Design review of a nanobody against a DUF1905 domain-containing protein

The target is a DUF1905 domain-containing protein from the Parcubacteria group.

Target sequence: MKVKNLSFKAKVWLWPGESASWHFTSVPKEESVKLREKYKGLHRGWNSIKVQAKVGKTVWETSIFFDSKSAQYMLPLKASVRKAEGIFHGDPIQVKLKIL

Starting nanobody, numbered sequentially along the chain: EVQLVESGGGLVQPGGSLTLSCAASGFTVRGNMLAWYRQAPGKKRELVAGIYTDGDTEYMDSVKGRFTISRDNAKNSVYLQMNSLRAEDTAVYYCAALRFGTIIRLYWGQGTLVTVSS

Co-folded model of the target and the binder:
């Protein structure tokens, strides 16, 4: 199974919630399972995967992090990206990820 | 297990400076997201400053230019340099870590009191 590029639409979540929160979006469960299977045999502590992320016109290098509770990879949306693209909690966003 | 221990709080005059320290144990600060939060009496806890896994930082608007978050991976510690302190900065300051382990979990220190008063 080859997963090099992902494109998906997902909502922006706050964690732990309220005004004291980090912003995330989640890779859909089906894609998360495929990514998890690809990296399962490498066994290098790969709860994280390095990616190039793109939202709107902004491109940045970061990591996505697997959360076993939701069985999804989560992408942190740092403040510089949110300001550049006008992203707020609850917004649906179109995300492109290139696995590095 | 996982512990975050803050130090460096105290009483300081307006315009003064203070350095808060947070020593982490039970996990490495490298590869995780770290932050300082604060809570003033009668107010909700608010994010003051954060540092992402790549070292990029963010600040609440009222502290930009006055506060600096930093991370020392060798000492497994995170710091908050607070300059040009104001009365409104009076609060209990908490170190927090968003740890990317088997489950993503937020850990809190017990807090250190900063009082800005004449």

All structures and all shifts in binding described here are computed predictions, with no measurement to confirm them.

The first variant puts tyrosine in place of Arg99, a CDR3 residue with no stable target contact. It ranks about level with the starting design, which remains the parent. The tyrosine finds no lasting partner either, which probably explains why the position tolerates both a charge and a ring.

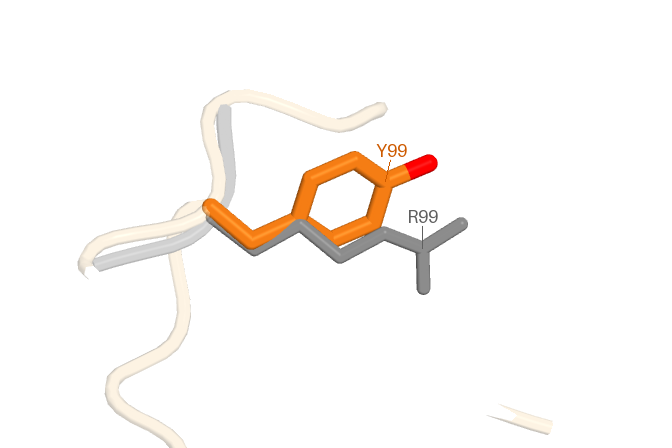
Tyrosine (orange) in place of Arg99 (gray), with no target residue (blue in close-ups) near enough to draw. Only one of the repeated predictions is pictured each time, with dashes for its possible hydrogen bonds; the description keeps to bonds found in a majority of the models.

Tryptophan goes in place of Asp56 in CDR2, and leucine in place of Thr102 in CDR3. The aspartate forms a salt bridge with target Lys78, and the threonine's backbone hydrogen-bonds to target Ser68. The variant ranks far lower. The prediction cannot place it reliably on the target, so its contacts are unknown, though losing the charge pair is a plausible cause.

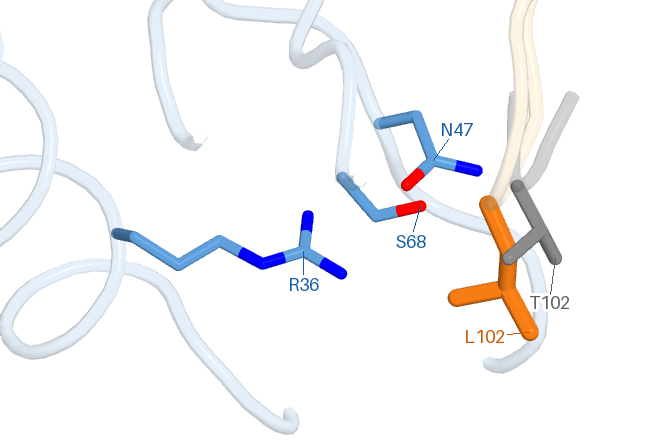
Leucine in place of Thr102, with target Arg36, Asn47 and Ser68.

In CDR1, methionine goes in place of Leu34, which only grazes target Trp22. Predicted binding is essentially unchanged, and the parent stays. Methionine is just as peripheral, and the small gains and losses of contact elsewhere appear to matter little overall.

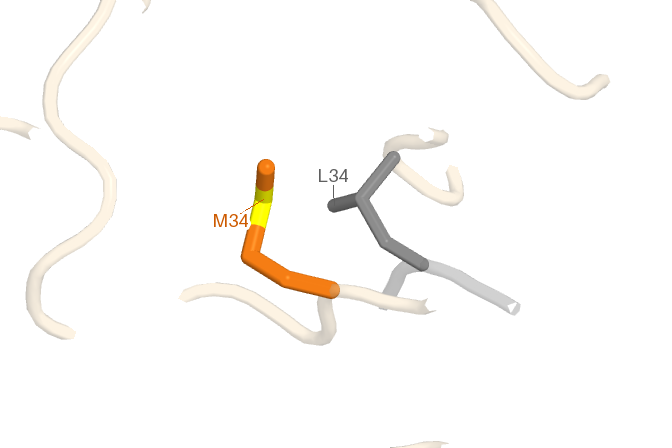
Methionine in place of Leu34, with no target residue near enough to draw.

One variant combines leucine in place of Glu58 in CDR2 with isoleucine in place of Phe100 and valine in place of Ile104 in CDR3. In the parent, Glu58 rests on target Ala79, Phe100 on target Phe65, and Ile104 on target Phe65, Asp67 and Met74. The combination is predicted to weaken binding. The nanobody shifts: Leu58 meets target Trp22, Ile100 takes over the former partners of Ile104, and Val104 moves to target Trp15. Binder Asp56 loses its salt bridge. The smaller CDR3 side chains may encourage this rearrangement, but no single change is isolated.

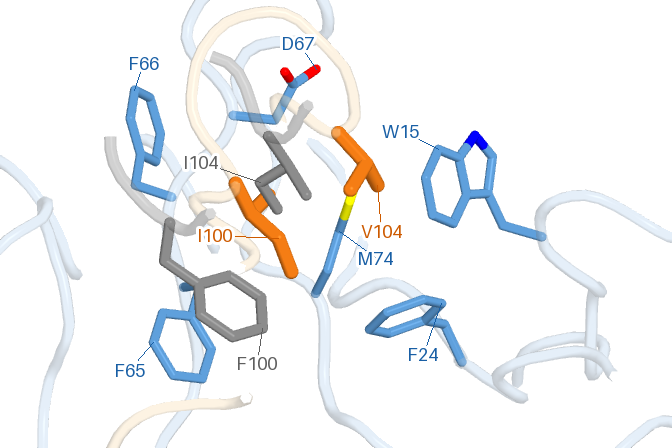
Isoleucine in place of Phe100 and valine in place of Ile104, with target Trp15, Phe24, Phe65, Asp67 and Met74.

Tryptophan goes in place of Ala35, a CDR1 residue lying against target Trp22. This variant is expected to be a weaker binder. The new ring still touches Trp22, but the nanobody moves, and its Met33 and Tyr52 both lose that target residue. There is probably too little room here for so large a side chain.

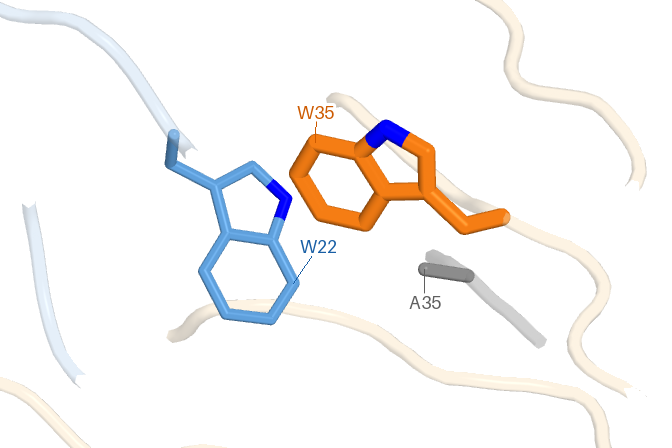
Tryptophan in place of Ala35, with target Trp22.

Serine goes in place of Thr102, whose backbone bonds to target Ser68. The ranking hardly moves, and the change is not kept. The hydrogen bond survives, as one made by the backbone readily can, so the threonine's methyl group seems dispensable.

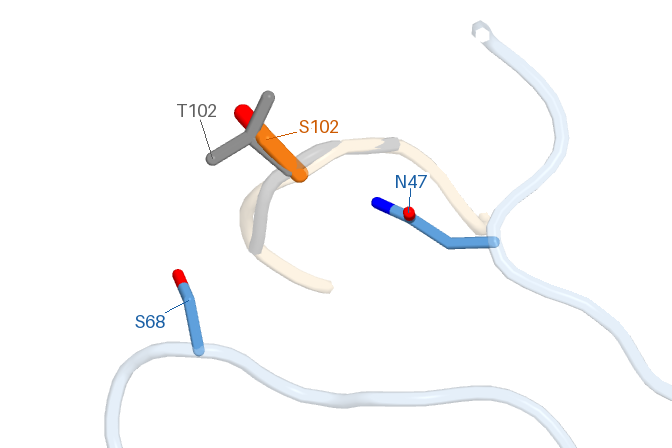
Serine in place of Thr102, with target Asn47 and Ser68.

The next variant has glutamine in place of Glu58, tyrosine in place of Arg99 and serine in place of Ile103 in CDR3. Glu58 contacts target Ala79, Arg99 has no regular partner, and Ile103 just brushes target Ser68. It is superior by the score and becomes the parent. Gln58 lightly touches target Ser21, Trp22, Ala79 and Arg82, and the Ser103 backbone hydrogen-bonds to target Asp67. Binder Tyr99, Phe27 and Asn32 gather against target Trp46. The added packing and hydrogen bond may help, but Tyr99 alone was neutral, so the gain seems to need at least one of the other changes.

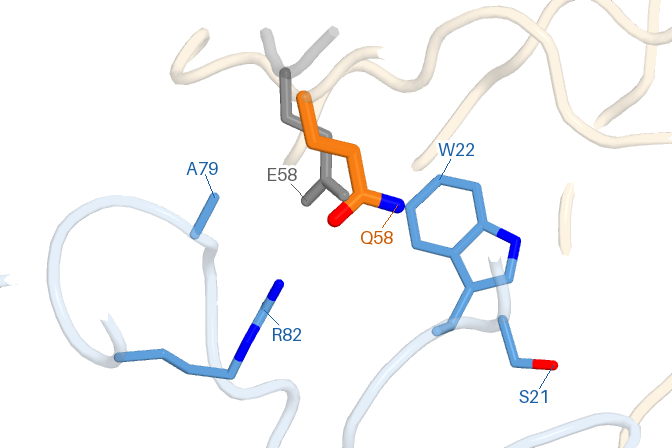
Glutamine in place of Glu58, with target Ser21, Trp22, Ala79 and Arg82.

Methionine goes in place of the lightly engaged Gln58, and tyrosine in place of Leu98, a CDR3 residue that sits against target Trp22. The pair is predicted to diminish binding sharply. Both new side chains contact Trp22, and Tyr98 also hydrogen-bonds to it and reaches target Trp15. However, binder Ala35 loses target Trp22 and binder Ile104 loses target Phe24. Extra bulk around the tryptophan may disturb a close fit.

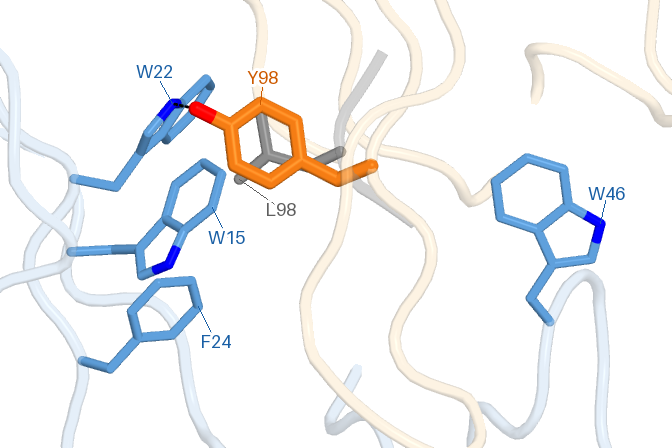
Tyrosine in place of Leu98, with target Trp15, Trp22, Phe24 and Trp46.

Serine in place of Ala35 comes with two CDR2 changes, serine in place of Thr53 and isoleucine in place of Thr57. Ala35 touches target Trp22, Thr53 hydrogen-bonds to target Thr62 and leans on Phe65, and Thr57 skims target Ala79. The variant is far inferior by the score. Both serines keep the old contacts, and Ile57 has no stable one, so the contacts do not explain a drop this large.

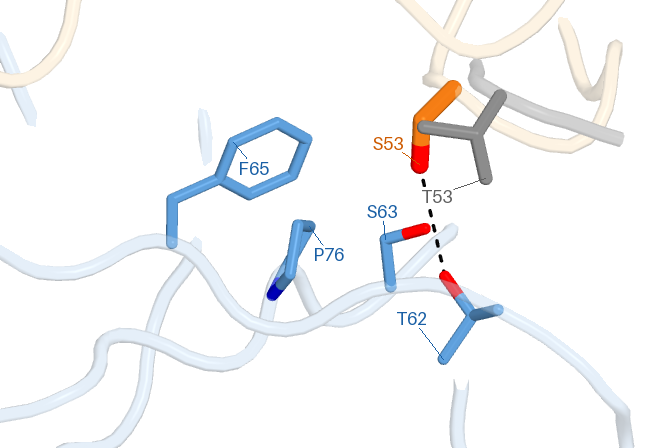
Serine in place of Thr53, with target Thr62, Ser63, Phe65 and Pro76.

In CDR3, isoleucine returns in place of Ser103, whose backbone bonds to target Asp67, and serine goes in place of Leu106, which lies against target Trp15. Together they are predicted to boost binding, and this variant becomes the parent. Ile103 makes only glancing contacts, while Ser106 hydrogen-bonds to Trp15. Binder Leu98 regains that tryptophan, and binder Tyr52 and Gln58 engage target Ala79, while binder Phe27 and Asn32 leave target Trp46. A small polar partner may suit the indole of Trp15 and let the surrounding interface settle, though neither change is tested alone.

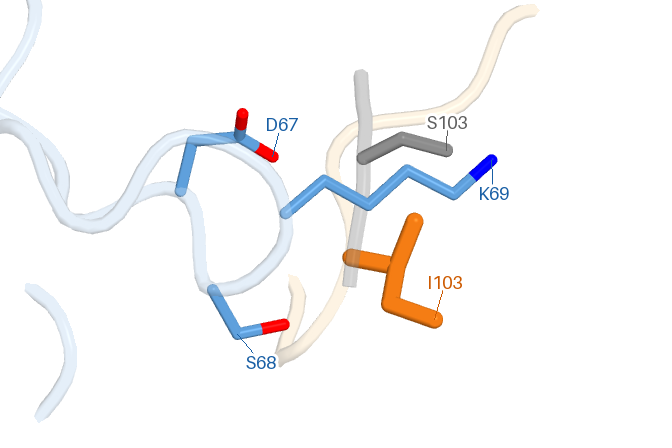
Isoleucine in place of Ser103, with target Asp67, Ser68 and Lys69.

Methionine goes in place of Ile51 in CDR2, tyrosine in place of Thr102 and isoleucine in place of Ser106. Ile51 is at the fringe of target Trp22, Thr102 bonds through its backbone to target Ser68, and Ser106 bonds to target Trp15. The variant ranks lower. Met51 stays peripheral, while Tyr102 and Ile106 keep the same partners but trade hydrogen bonds for packing. Binder Tyr52 also loses its bond to target Ala79. These polar losses probably outweigh the renewed packing on target Trp46.

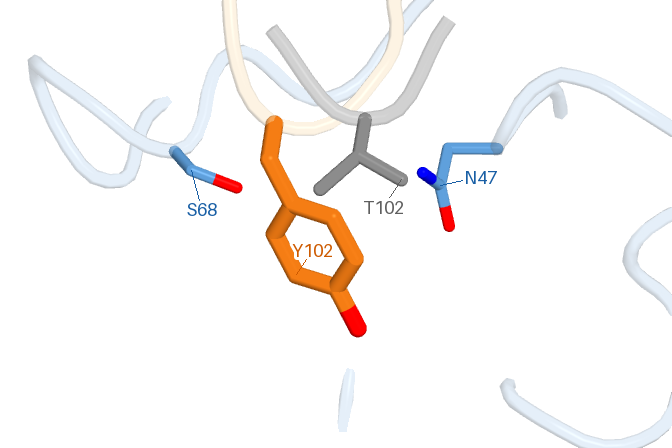
Tyrosine in place of Thr102, with target Asn47 and Ser68.

Another variant carries arginine in place of Tyr52 in CDR2, leucine in place of Gln58 and tyrosine in place of Phe100. Tyr52 lies against target Trp22 and Lys78 and bonds to the backbone of Ala79. Gln58 touches that same alanine, and Phe100 contacts target Phe24 and Phe65. The variant is expected to be a much weaker binder. No dependable binding arrangement emerges. A positive charge beside target Lys78 is a likely liability, but the other changes may contribute.

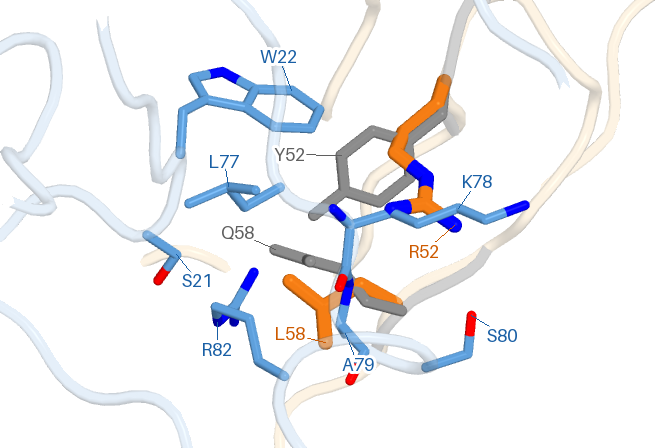
Arginine in place of Tyr52 and leucine in place of Gln58, overlaid on the parent's pose, with target Trp22, Lys78, Ala79 and Arg82.

Tyrosine goes in place of Asp54, a CDR2 residue salt-bridged to target Lys78, and aspartate in place of Ile104, which contacts target Asp67 and Met74. The changes are predicted to weaken binding greatly. Tyr54 lies against target Lys50, Glu61 and Thr62, and Asp104 pairs with target Lys69. That new salt bridge apparently cannot make up for the one lost at Lys78 and the missing nonpolar contact with Met74.

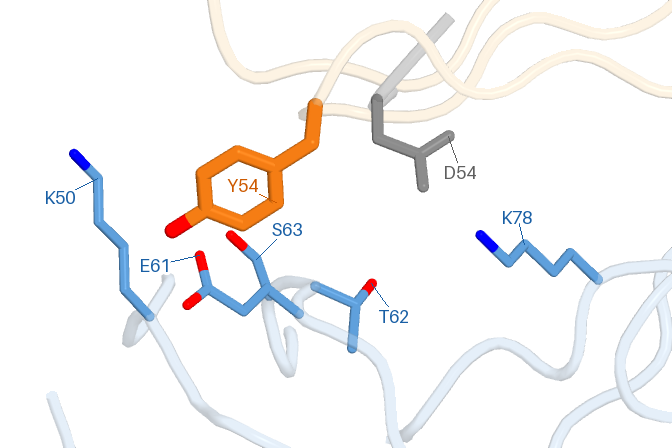
Tyrosine in place of Asp54, with target Lys50, Glu61, Thr62 and Lys78.

Lysine goes in place of Asp56 and tryptophan in place of Phe100. In this parent, Asp56 pairs with target Lys78 and hydrogen-bonds to Ser80, while Phe100 meets the rings of target Phe24 and Phe65. The variant ranks much lower, and its placement on the target is uncertain. Reversing the charge probably repels Lys78, and the larger ring may also fit poorly.

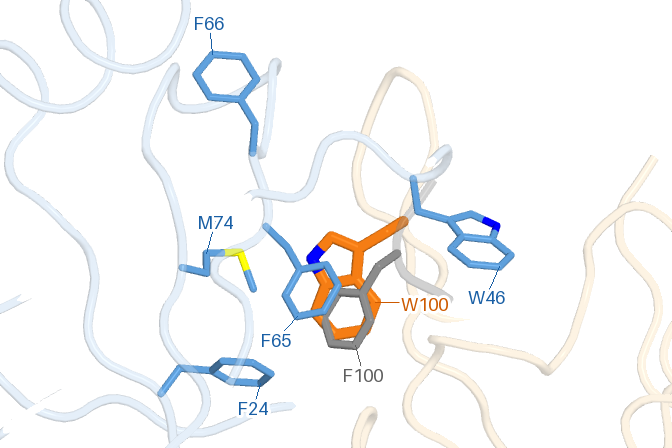
Tryptophan in place of Phe100, with target Phe24, Trp46, Phe65 and Met74.

Tyrosine goes in place of Asp56, the partner of target Lys78 and Ser80, with no other change. It is predicted to diminish binding severely. The ring touches both residues and bonds to the Ser80 backbone, but the salt bridge is gone, as are the hydrogen bonds from binder Tyr52 to target Ala79 and from binder Gly101 to target Asn47. This suggests that packing cannot replace the negative charge, consistent with the variants carrying tryptophan or lysine here.

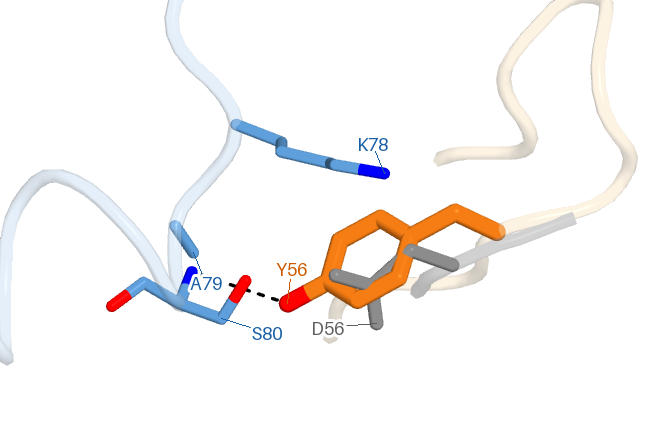
Tyrosine in place of Asp56, with target Lys78, Ala79 and Ser80.

At the end of CDR3, valine goes in place of Tyr107, which has no persistent target contact. The change is predicted to strengthen binding and is carried into the parent. Valine has no steady partner either. In the framework, binder Tyr37 gains contact with target Ser19, and binder Lys64 approaches the like-charged target Lys83. The contacts offer no clear explanation, and the effect may be indirect, through the shape of the loop.

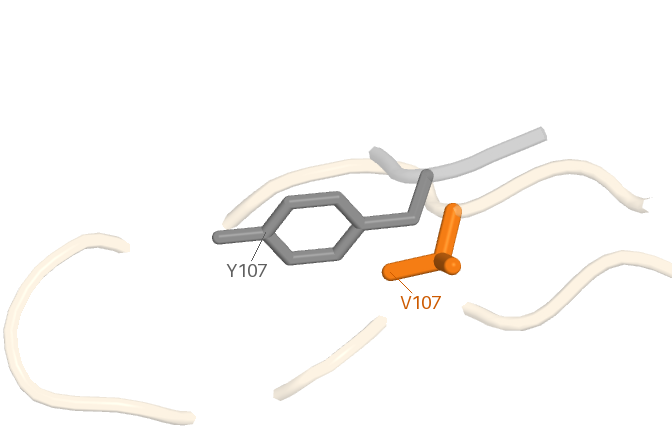
Valine in place of Tyr107, with no target residue near enough to draw.

Aspartate goes in place of Tyr52, which engages target Trp22, Lys78 and Ala79, and proline in place of Ser106, the hydrogen-bond partner of target Trp15. The variant is greatly inferior by the score. Asp52 scarcely reaches Lys78, and Pro106 touches Trp15 without bonding to it. Binder Asp56 and Gln58 also lose contacts. An extra acid near the lysine seems a poor exchange for the tyrosine ring, although the proline may share the blame.

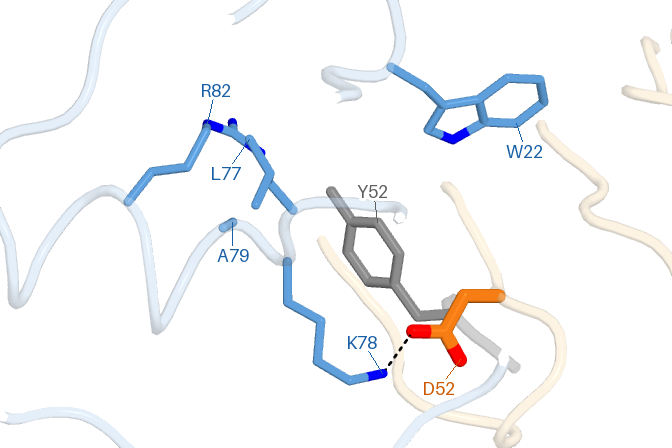
Aspartate in place of Tyr52, with target Trp22, Leu77, Lys78, Ala79 and Arg82.

The best design has glutamine in place of Glu58, tyrosine in place of Arg99, serine in place of Leu106 and valine in place of Tyr107. It ranks far higher than the starting nanobody, and its interface is predicted with confidence.

Its sequence: EVQLVESGGGLVQPGGSLTLSCAASGFTVRGNMLAWYRQAPGKKRELVAGIYTDGDTQYMDSVKGRFTISRDNAKNSVYLQMNSLRAEDTAVYYCAALYFGTIIRSVWGQGTLVTVSS

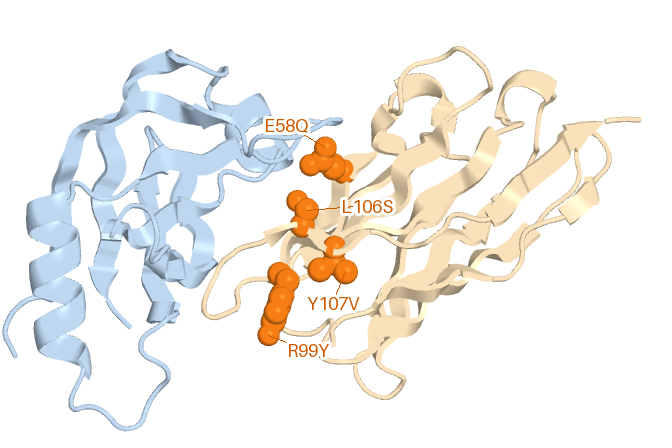
The final complex, with the target pale blue, the binder pale orange and the side chains that differ from the start as orange spheres.

The predictions favor a binder that meets target Lys78 with acidic side chains at positions 54 and 56 and a tyrosine at 52, which also reaches target Trp22 and Ala79. Every variant that replaces one of these ranks far lower, although only Asp56 is tested alone.

On the target's nonpolar surface, they favor a close fit: binder Met33, a small Ala35 and Leu98 around target Trp22, binder Phe100 against target Phe24 and Phe65, and binder Ile104 against target Met74. Toward the edges, the preferred design is polar, with Gln58 beside target Ala79, Ser106 bonded to target Trp15 and framework Arg45 paired with target Glu18. Valine is favored over tyrosine at binder position 107, despite making no steady contact.

The changes to avoid are removing the acids or adding positive charge near target Lys78, crowding target Trp22 with larger side chains, and exchanging CDR3 hydrogen bonds for nonpolar contact. Much of this evidence comes from combined changes, so the firmest predicted preferences are aspartate at 56, alanine over tryptophan at 35 and valine over tyrosine at 107.